The target is holo-[acyl-carrier-protein] synthase from the Parcubacteria group.

Target sequence: MIGIDIADIKRFKKIKQEDFSLWEKVFTDSEWEYCFNKPNPSQHLAGIFASKEAVMKAVGSDIMKRYDLIEVTHDGNGKPNVVLKTKEIHKLEISISHDGGLAIAVAIKIK

Starting minibinder sequence: GLEEEFVKAAAEALEEKFGVKLSEKQVEEYLKEAEENEDDYDYKYEYSSSDSPESRKAAAFAKKLALMLRKMGFSEELRAYLNQ

The two are predicted to dock like this:
């Protein structure tokens, strides 16, 4: 099952680091810190948002709009990974691209 | 297979984001055209880089879609014009 989402980076350009309380239903503390330690936080916020939307599409209705059940992490090389906080275990691979003011996420569920 | 699922998911994402209804064949044609001209683009991508076949497929799919969107003119400027 494949989920795809496309997010507009400009949607996130006005978000400041101090705005976390307004966005904590969508982004975890760790995701927020990761993005705002980058030169272009809006690009990475859009990437994480698109990733969560793509994951929701790949997994299905049980996690739709449940941003709190999805965490996107990055390793020391900047590779993104998905952690699901669902009772059922889902194995997913994700990829994020940024081009032309867009963040593009693809999620593939592995059986 | 997986390529067919990608084309279907891409068509749905394009409709959701841009309001454009494309058939699976049309999406396939745009993807093919984008691949033919990939040699002069900037590689600004983040990938899930596990070495699994699915990770490589996800990365390839994200790249193909990004190239298609660039070629179809779904840039920030054009999107603003189309979505007035």

All structures and binding outcomes described here are computed, and none has been measured in an experiment.

The first candidate changes the binder's Y to L at position 47 and S to Y at position 49, both in a loop. Y47 grazes target P80, S95 and I96, and S49 grazes target K79. The pair is predicted to be neutral, so the starting design remains the parent. L47 makes no lasting contact and Y49 only brushes K79, suggesting that little is lost or gained.

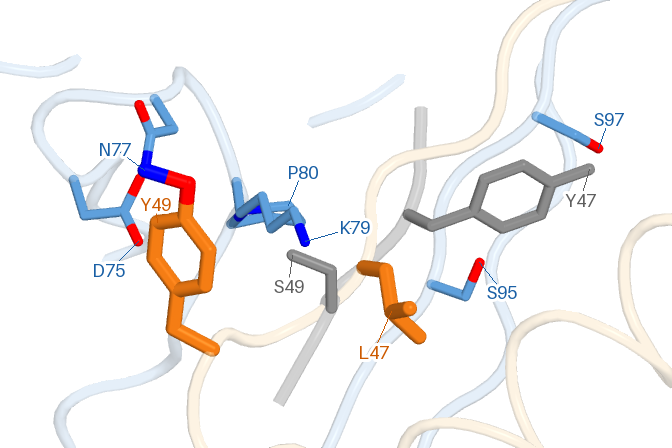
Y to L at position 47 and S to Y at position 49, with old side chains gray, new ones orange and target residues, including K79, P80 and S95, blue. Each close-up shows one of several predicted models, with close polar atoms joined by dashes; some don't hold up in repeat predictions, and the text doesn't count them.

The second candidate combines A to V at position 13, D to G at position 42 and Y to M at position 45. In helix 1, A13 rests against target I4 and I6; in the loop, D42 has no stable partner and Y45 skims target I96, S97 and H98. Predicted affinity is higher, and this candidate becomes the parent. V13 keeps both isoleucines and adds target D5, G42 lightly meets target H98 and D99, and M45 skims target S95 to S97. Binder K17 gains a salt bridge to D5, and binder Y43 packs against and hydrogen-bonds to S97. Valine may cover the hydrophobic strand more fully while glycine lets the loop settle, but their contributions cannot be separated.

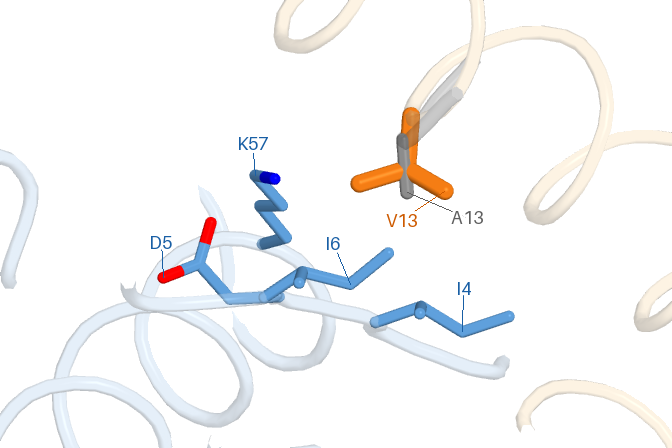
A to V at position 13, with target I4, D5, I6 and K57.

Next come E to L at position 46 and Y to N at position 47. In the parent's loop, E46 hydrogen-bonds to target H44, pairs backbones with target I96 and lies against I96 and H98, while Y47 now covers target N77 through P80. The candidate underperforms in silico and is dropped. N47 retains P80 and makes a backbone hydrogen bond to target S95, but L46 disengages and binder Y43 loses target S97 and D99. Leucine cannot replace the carboxylate's hydrogen bond, which plausibly helps anchor the loop.

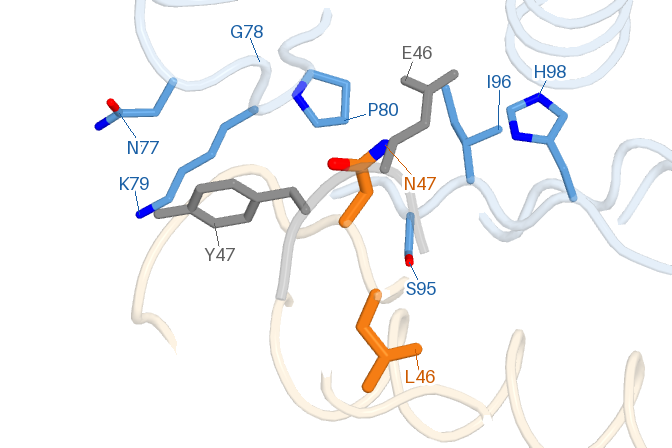
E to L at position 46 and Y to N at position 47, with target P80, S95, I96 and H98.

Y to F at position 47 is then paired with F to L at position 61. Binder Y47 lies along target N77 to P80, and F61, in helix 3, sits on target I2, V106 and I108. This candidate comes out far behind in the prediction. F47 only grazes target S95 and I96, L61 scarcely reaches the hydrophobic patch, and binder Y43 loses packing. Leucine may be too small to replace the ring, although the loop mutation could share responsibility.

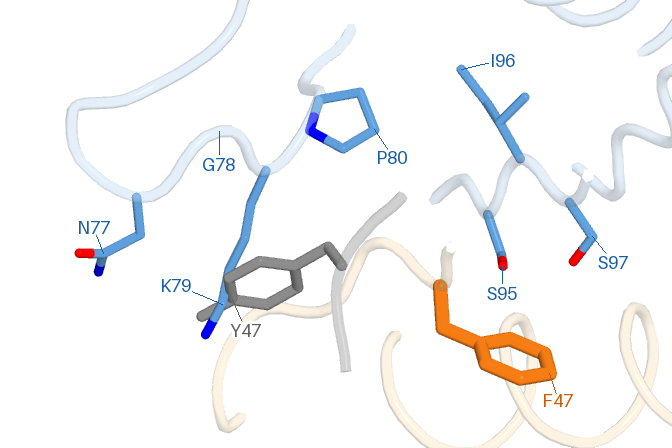
Y to F at position 47, with target N77 to P80 and S95 to S97.

Helix 3 receives A to M at position 58 and L to I at position 69. A58 abuts target I108, and L69 rests on target I6 and I104. Predicted affinity is much lower. M58 spreads across target E93, I94, V106 and I108, yet binder F61 loses target I2, binder E54 loses E93, and I69 makes only glancing contacts. Methionine might wedge the helix away from the target's strands, or branched isoleucine might lack leucine's reach.

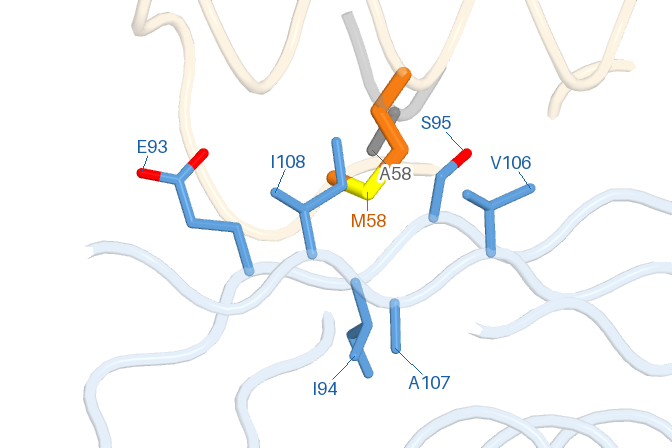
A to M at position 58, with target E93, I94, V106 and I108.

In the same helix, another candidate carries S to W at position 55 and A to Y at position 59. S55 sits against target E93, and A59 brushes target S95. The combination is predicted to be deleterious. W55 adds target K79, whereas Y59 still only brushes S95; binder Y43 and Y47 lose target S97 and P80, respectively. The bulky rings may displace the neighboring binder loop.

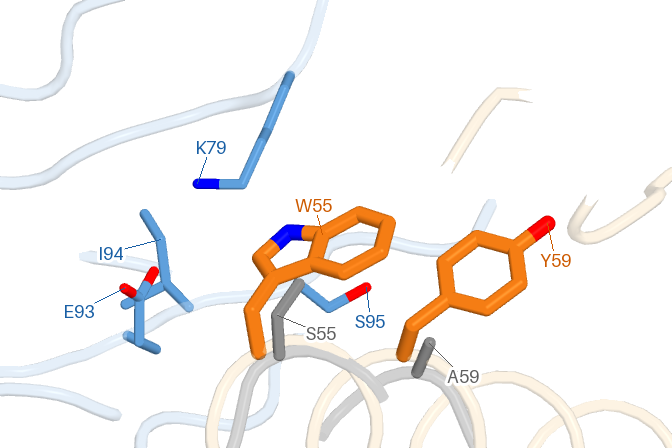
S to W at position 55 and A to Y at position 59, with target K79, E93 and S95.

Two reversions, V to A at position 13 and G to D at position 42, accompany E to A at position 46. V13 covers target I4 to I6, G42 skims target H98 and D99, and E46 engages target H44, I96 and H98. The candidate comes out behind the parent in the prediction. A13 gives up target D5, D42 has no stable partner, and A46 only grazes target S95 to S97. Binder K17 loses its salt bridge and Y43 its hold on S97. Removing the glutamate probably loosens the loop, but the reversions may also contribute.

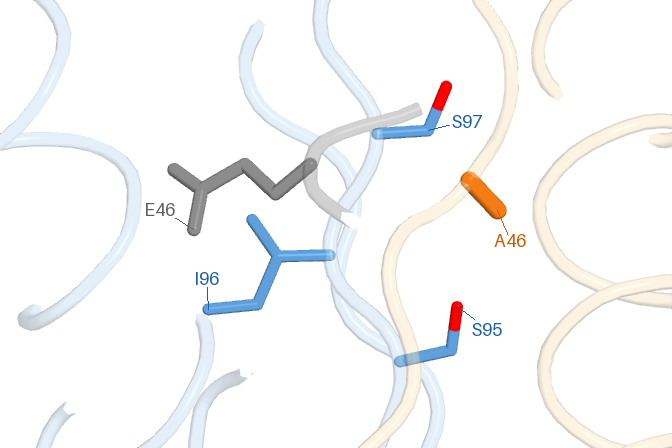
E to A at position 46, with target S95, I96 and S97 and the parent overlaid on the new pose.

Around the start of helix 3, the mutations are S to L at position 52 and E to D at position 54. S52 lightly meets target E93, while E54 lies against target E93 and I110. In silico, the pair underperforms. L52 finds no partner, D54 keeps only I110, and binder Y47 loses target P80. Because aspartate preserves the charge, any cost at position 54 may reflect its shorter reach or poorer fit in a helix.

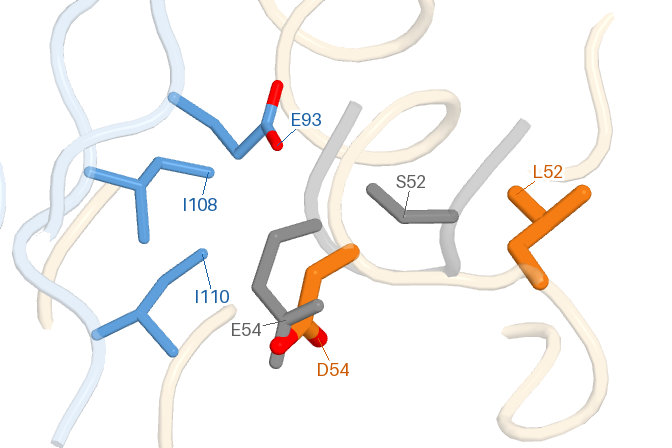
S to L at position 52 and E to D at position 54, with target E93, I108 and I110.

The following candidate has Y to G at position 47 and F to Y at position 61. The parent's Y47 covers target N77 to P80, and its F61 contacts target I2, V106 and I108. The candidate outperforms in silico and becomes the parent. Y61 keeps the whole hydrophobic patch, consistent with a preference for an aromatic ring. G47 only skims target N77 to K79, but binder E46 gains a hydrogen bond to target H98, binder S50 meets K79, and binder F6 reaches I2. Glycine may free the loop to seat its neighbors better, though neither mutation is tested alone.

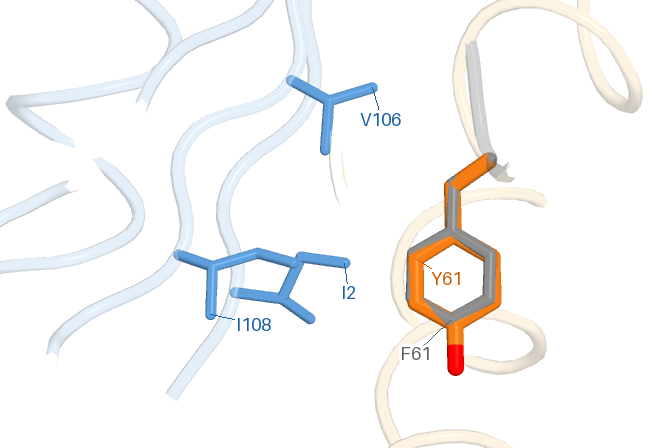
F to Y at position 61, with target I2, V106 and I108.

On this parent, S to G at position 55 is joined by F to L at position 74. S55 abuts target E93, and loop residue F74 grazes target L102. Predicted affinity is lower. G55 retains only slight contact with E93, and L74 still grazes L102. The binder loop rearranges: G47 pairs backbones with target I96 and S49 bonds to E93, but Y43 and E46 lose hydrogen bonds to target D99 and H74, respectively. Glycine may be costly here because it removes packing and tends to destabilize helices.

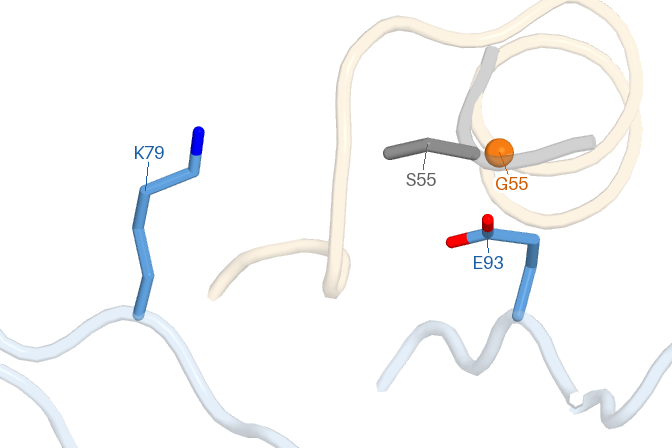
S to G at position 55, with target K79 and E93.

Three loop mutations follow: K to L at position 44, M to Y at position 45 and S to E at position 48. K44 pairs backbones with target H98, M45 skims target S95 to S97, and S48 brushes target K79. Together they are predicted to be deleterious. L44 and Y45 preserve the old contacts, while E48 brushes target N77 instead. Binder Y43 loses its backbone bond to target D99 and binder L69 loses target I104, but contacts at the mutated sites offer no clear explanation.

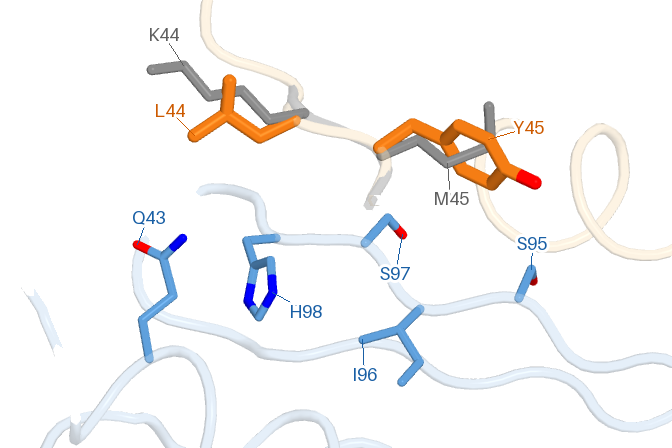
K to L at position 44 and M to Y at position 45, with target Q43 and S95 to H98.

Another candidate combines F to L at position 6, E to R at position 46 and K to P at position 57. In helix 1, F6 rests on target I2 and I4. E46 hydrogen-bonds to target H44, H74, H98 and the I96 backbone, and binder K57, in helix 3, grazes target I108. The prediction puts this candidate far behind. L6 makes only faint contact and R46 none that lasts, while P57 meets target E93 and I108. Arginine probably suits the histidine cluster poorly, though the lost ring and a proline within a helix could also matter.

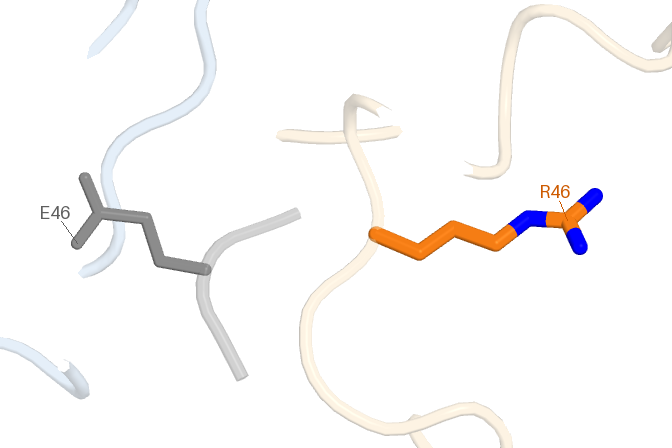
E to R at position 46, with the parent overlaid on the new pose and no target residue near enough to draw.

Next are A to E at position 10, A to I at position 59 and E to D at position 76. A10 and A59 lightly touch target I4 and S95, respectively. In helix 4, E76 lies near the like-charged target D8, forms a salt bridge with target K10 and pairs backbones with target G100. Predicted affinity is far lower. The binder cannot be placed reliably on the target, so contacts cannot explain the result; a charge beside I4, crowding near S95 and a shortened reach to K10 are all possibilities.

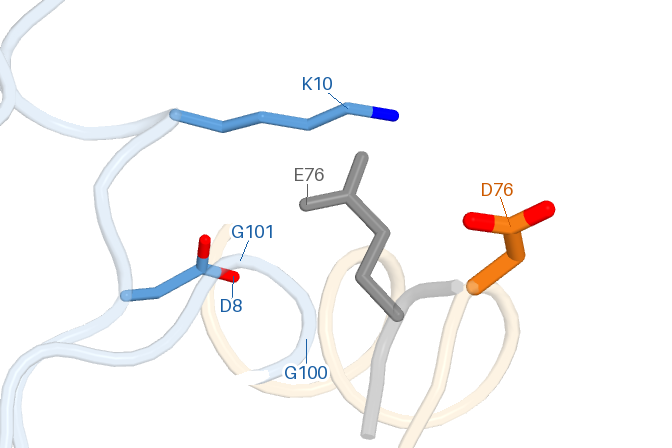
E to D at position 76, with target D8, K10, G100 and G101 and the candidate overlaid on the parent's pose.

A further candidate carries Y to S at position 41, A to L at position 62 and S to T at position 75. Loop residues Y41 and S75 brush target D99 and G100, respectively, and A62 in helix 3 lightly meets target S95, S97, I104 and V106. It underperforms badly in silico. None of the new residues holds a contact, and binder Y43 loses its hydrogen bonds to S97 and D99. Leucine may be too large for the space beneath the helix.

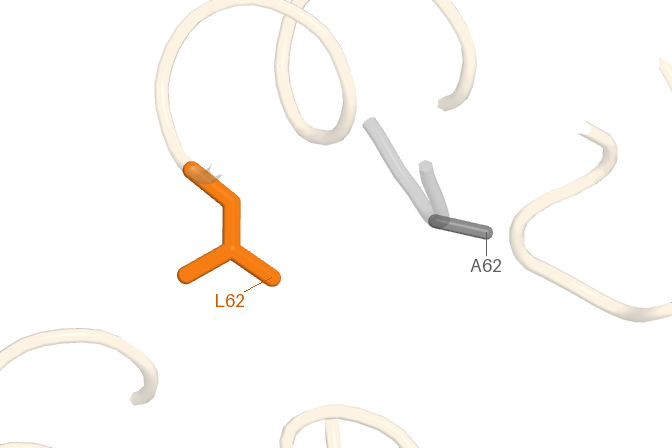
A to L at position 62, with the parent overlaid on the new pose and no target residue within drawing range.

In the loop, E to K at position 46 is paired with S to F at position 49. E46 bonds to the target's histidine cluster and I96 backbone, whereas S49 only grazes target K79. These mutations are predicted to be strongly deleterious. Neither new residue stays in contact, and binder K44 loses its backbone pairing with target H98. A new salt bridge from binder R79 to target D8 does not compensate. Lysine cannot accept hydrogen bonds as glutamate does, which probably leaves the loop unanchored.

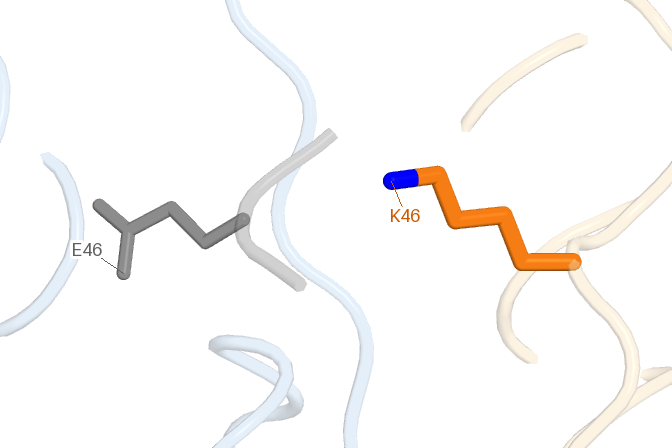
E to K at position 46, with the parent overlaid on the new pose and no target residue close enough to show.

Helix 3 then takes E to A at position 54 and A to P at position 62. E54 lies against target E93, I108 and I110, and A62 skims target S95, S97, I104 and V106. The candidate comes out well behind in the prediction, by a large margin. P62 presses against target S95 to S97, I104 and V106, but A54 disengages and binder Y43 again loses its hydrogen bonds. Distortion of the helix by proline, lost packing at position 54, or both may outweigh the closer contact.

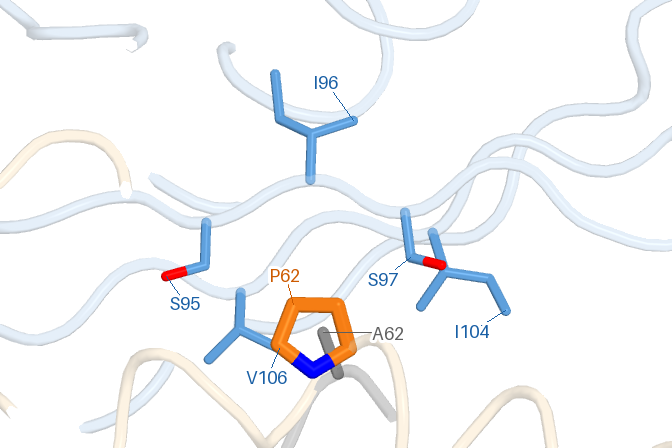
A to P at position 62, with target S95 to S97, I104 and V106.

A to V at position 10 is combined with S to E at position 48. A10 grazes target I4, and S48 grazes target K79. Predicted affinity is essentially unchanged, and the parent is retained. Both new residues keep these light contacts, although binder V13 loses target D5 and binder E76 its salt bridge to target K10. The two sites appear peripheral enough to tolerate these side chains.

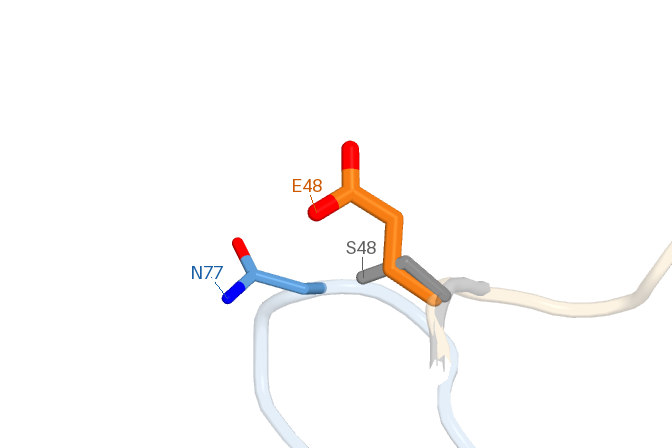
S to E at position 48, with target N77.

The best design overall is the ninth candidate, which comes out far ahead of the starting design in the prediction and has a confidently modelled interface. It carries A to V at position 13, D to G at position 42, Y to M at position 45, Y to G at position 47 and F to Y at position 61.

Final sequence: GLEEEFVKAAAEVLEEKFGVKLSEKQVEEYLKEAEENEDDYGYKMEGSSSDSPESRKAAAYAKKLALMLRKMGFSEELRAYLNQ

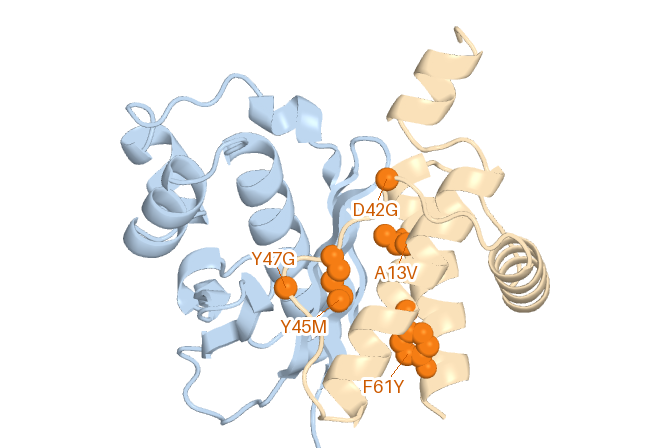
The final complex, with the target pale blue, the binder pale orange and side chains that differ from the start as orange spheres.

The predictions favor a binder that covers the target's hydrophobic strands with two helices and fastens a loop beside them through hydrogen bonds. Because mutations always come in groups, preferences at single positions remain inferences. In helix 1, nonpolar F6, A9, V13 and F18 cover target I2, I4 and I6. In helix 3, an aromatic ring at position 61 suits target I2, V106 and I108, leucines at 65 and 69 meet target I6 and I104, and small residues at 58, 59 and 62 appear to allow close seating. Binder E54 and S55 are favored beside target E93.

In the loop, the most consistent preference is for glutamate at position 46, facing target H44, H74 and H98. It is supported by binder Y43 against target S97 and D99, and by backbone pairing with target I96 and H98; glycines at 42 and 47 may ease this arrangement. Around the edge, binder E16, K17, R70 and E76 complement target K57, D5, D99 and K10, respectively. The predictions disfavor nonpolar or positive residues at position 46, leucine in place of the rings at 6 and 61, and added bulk, proline or glycine at the small, target-facing positions of helix 3, even where the new side chain itself touches more of the target.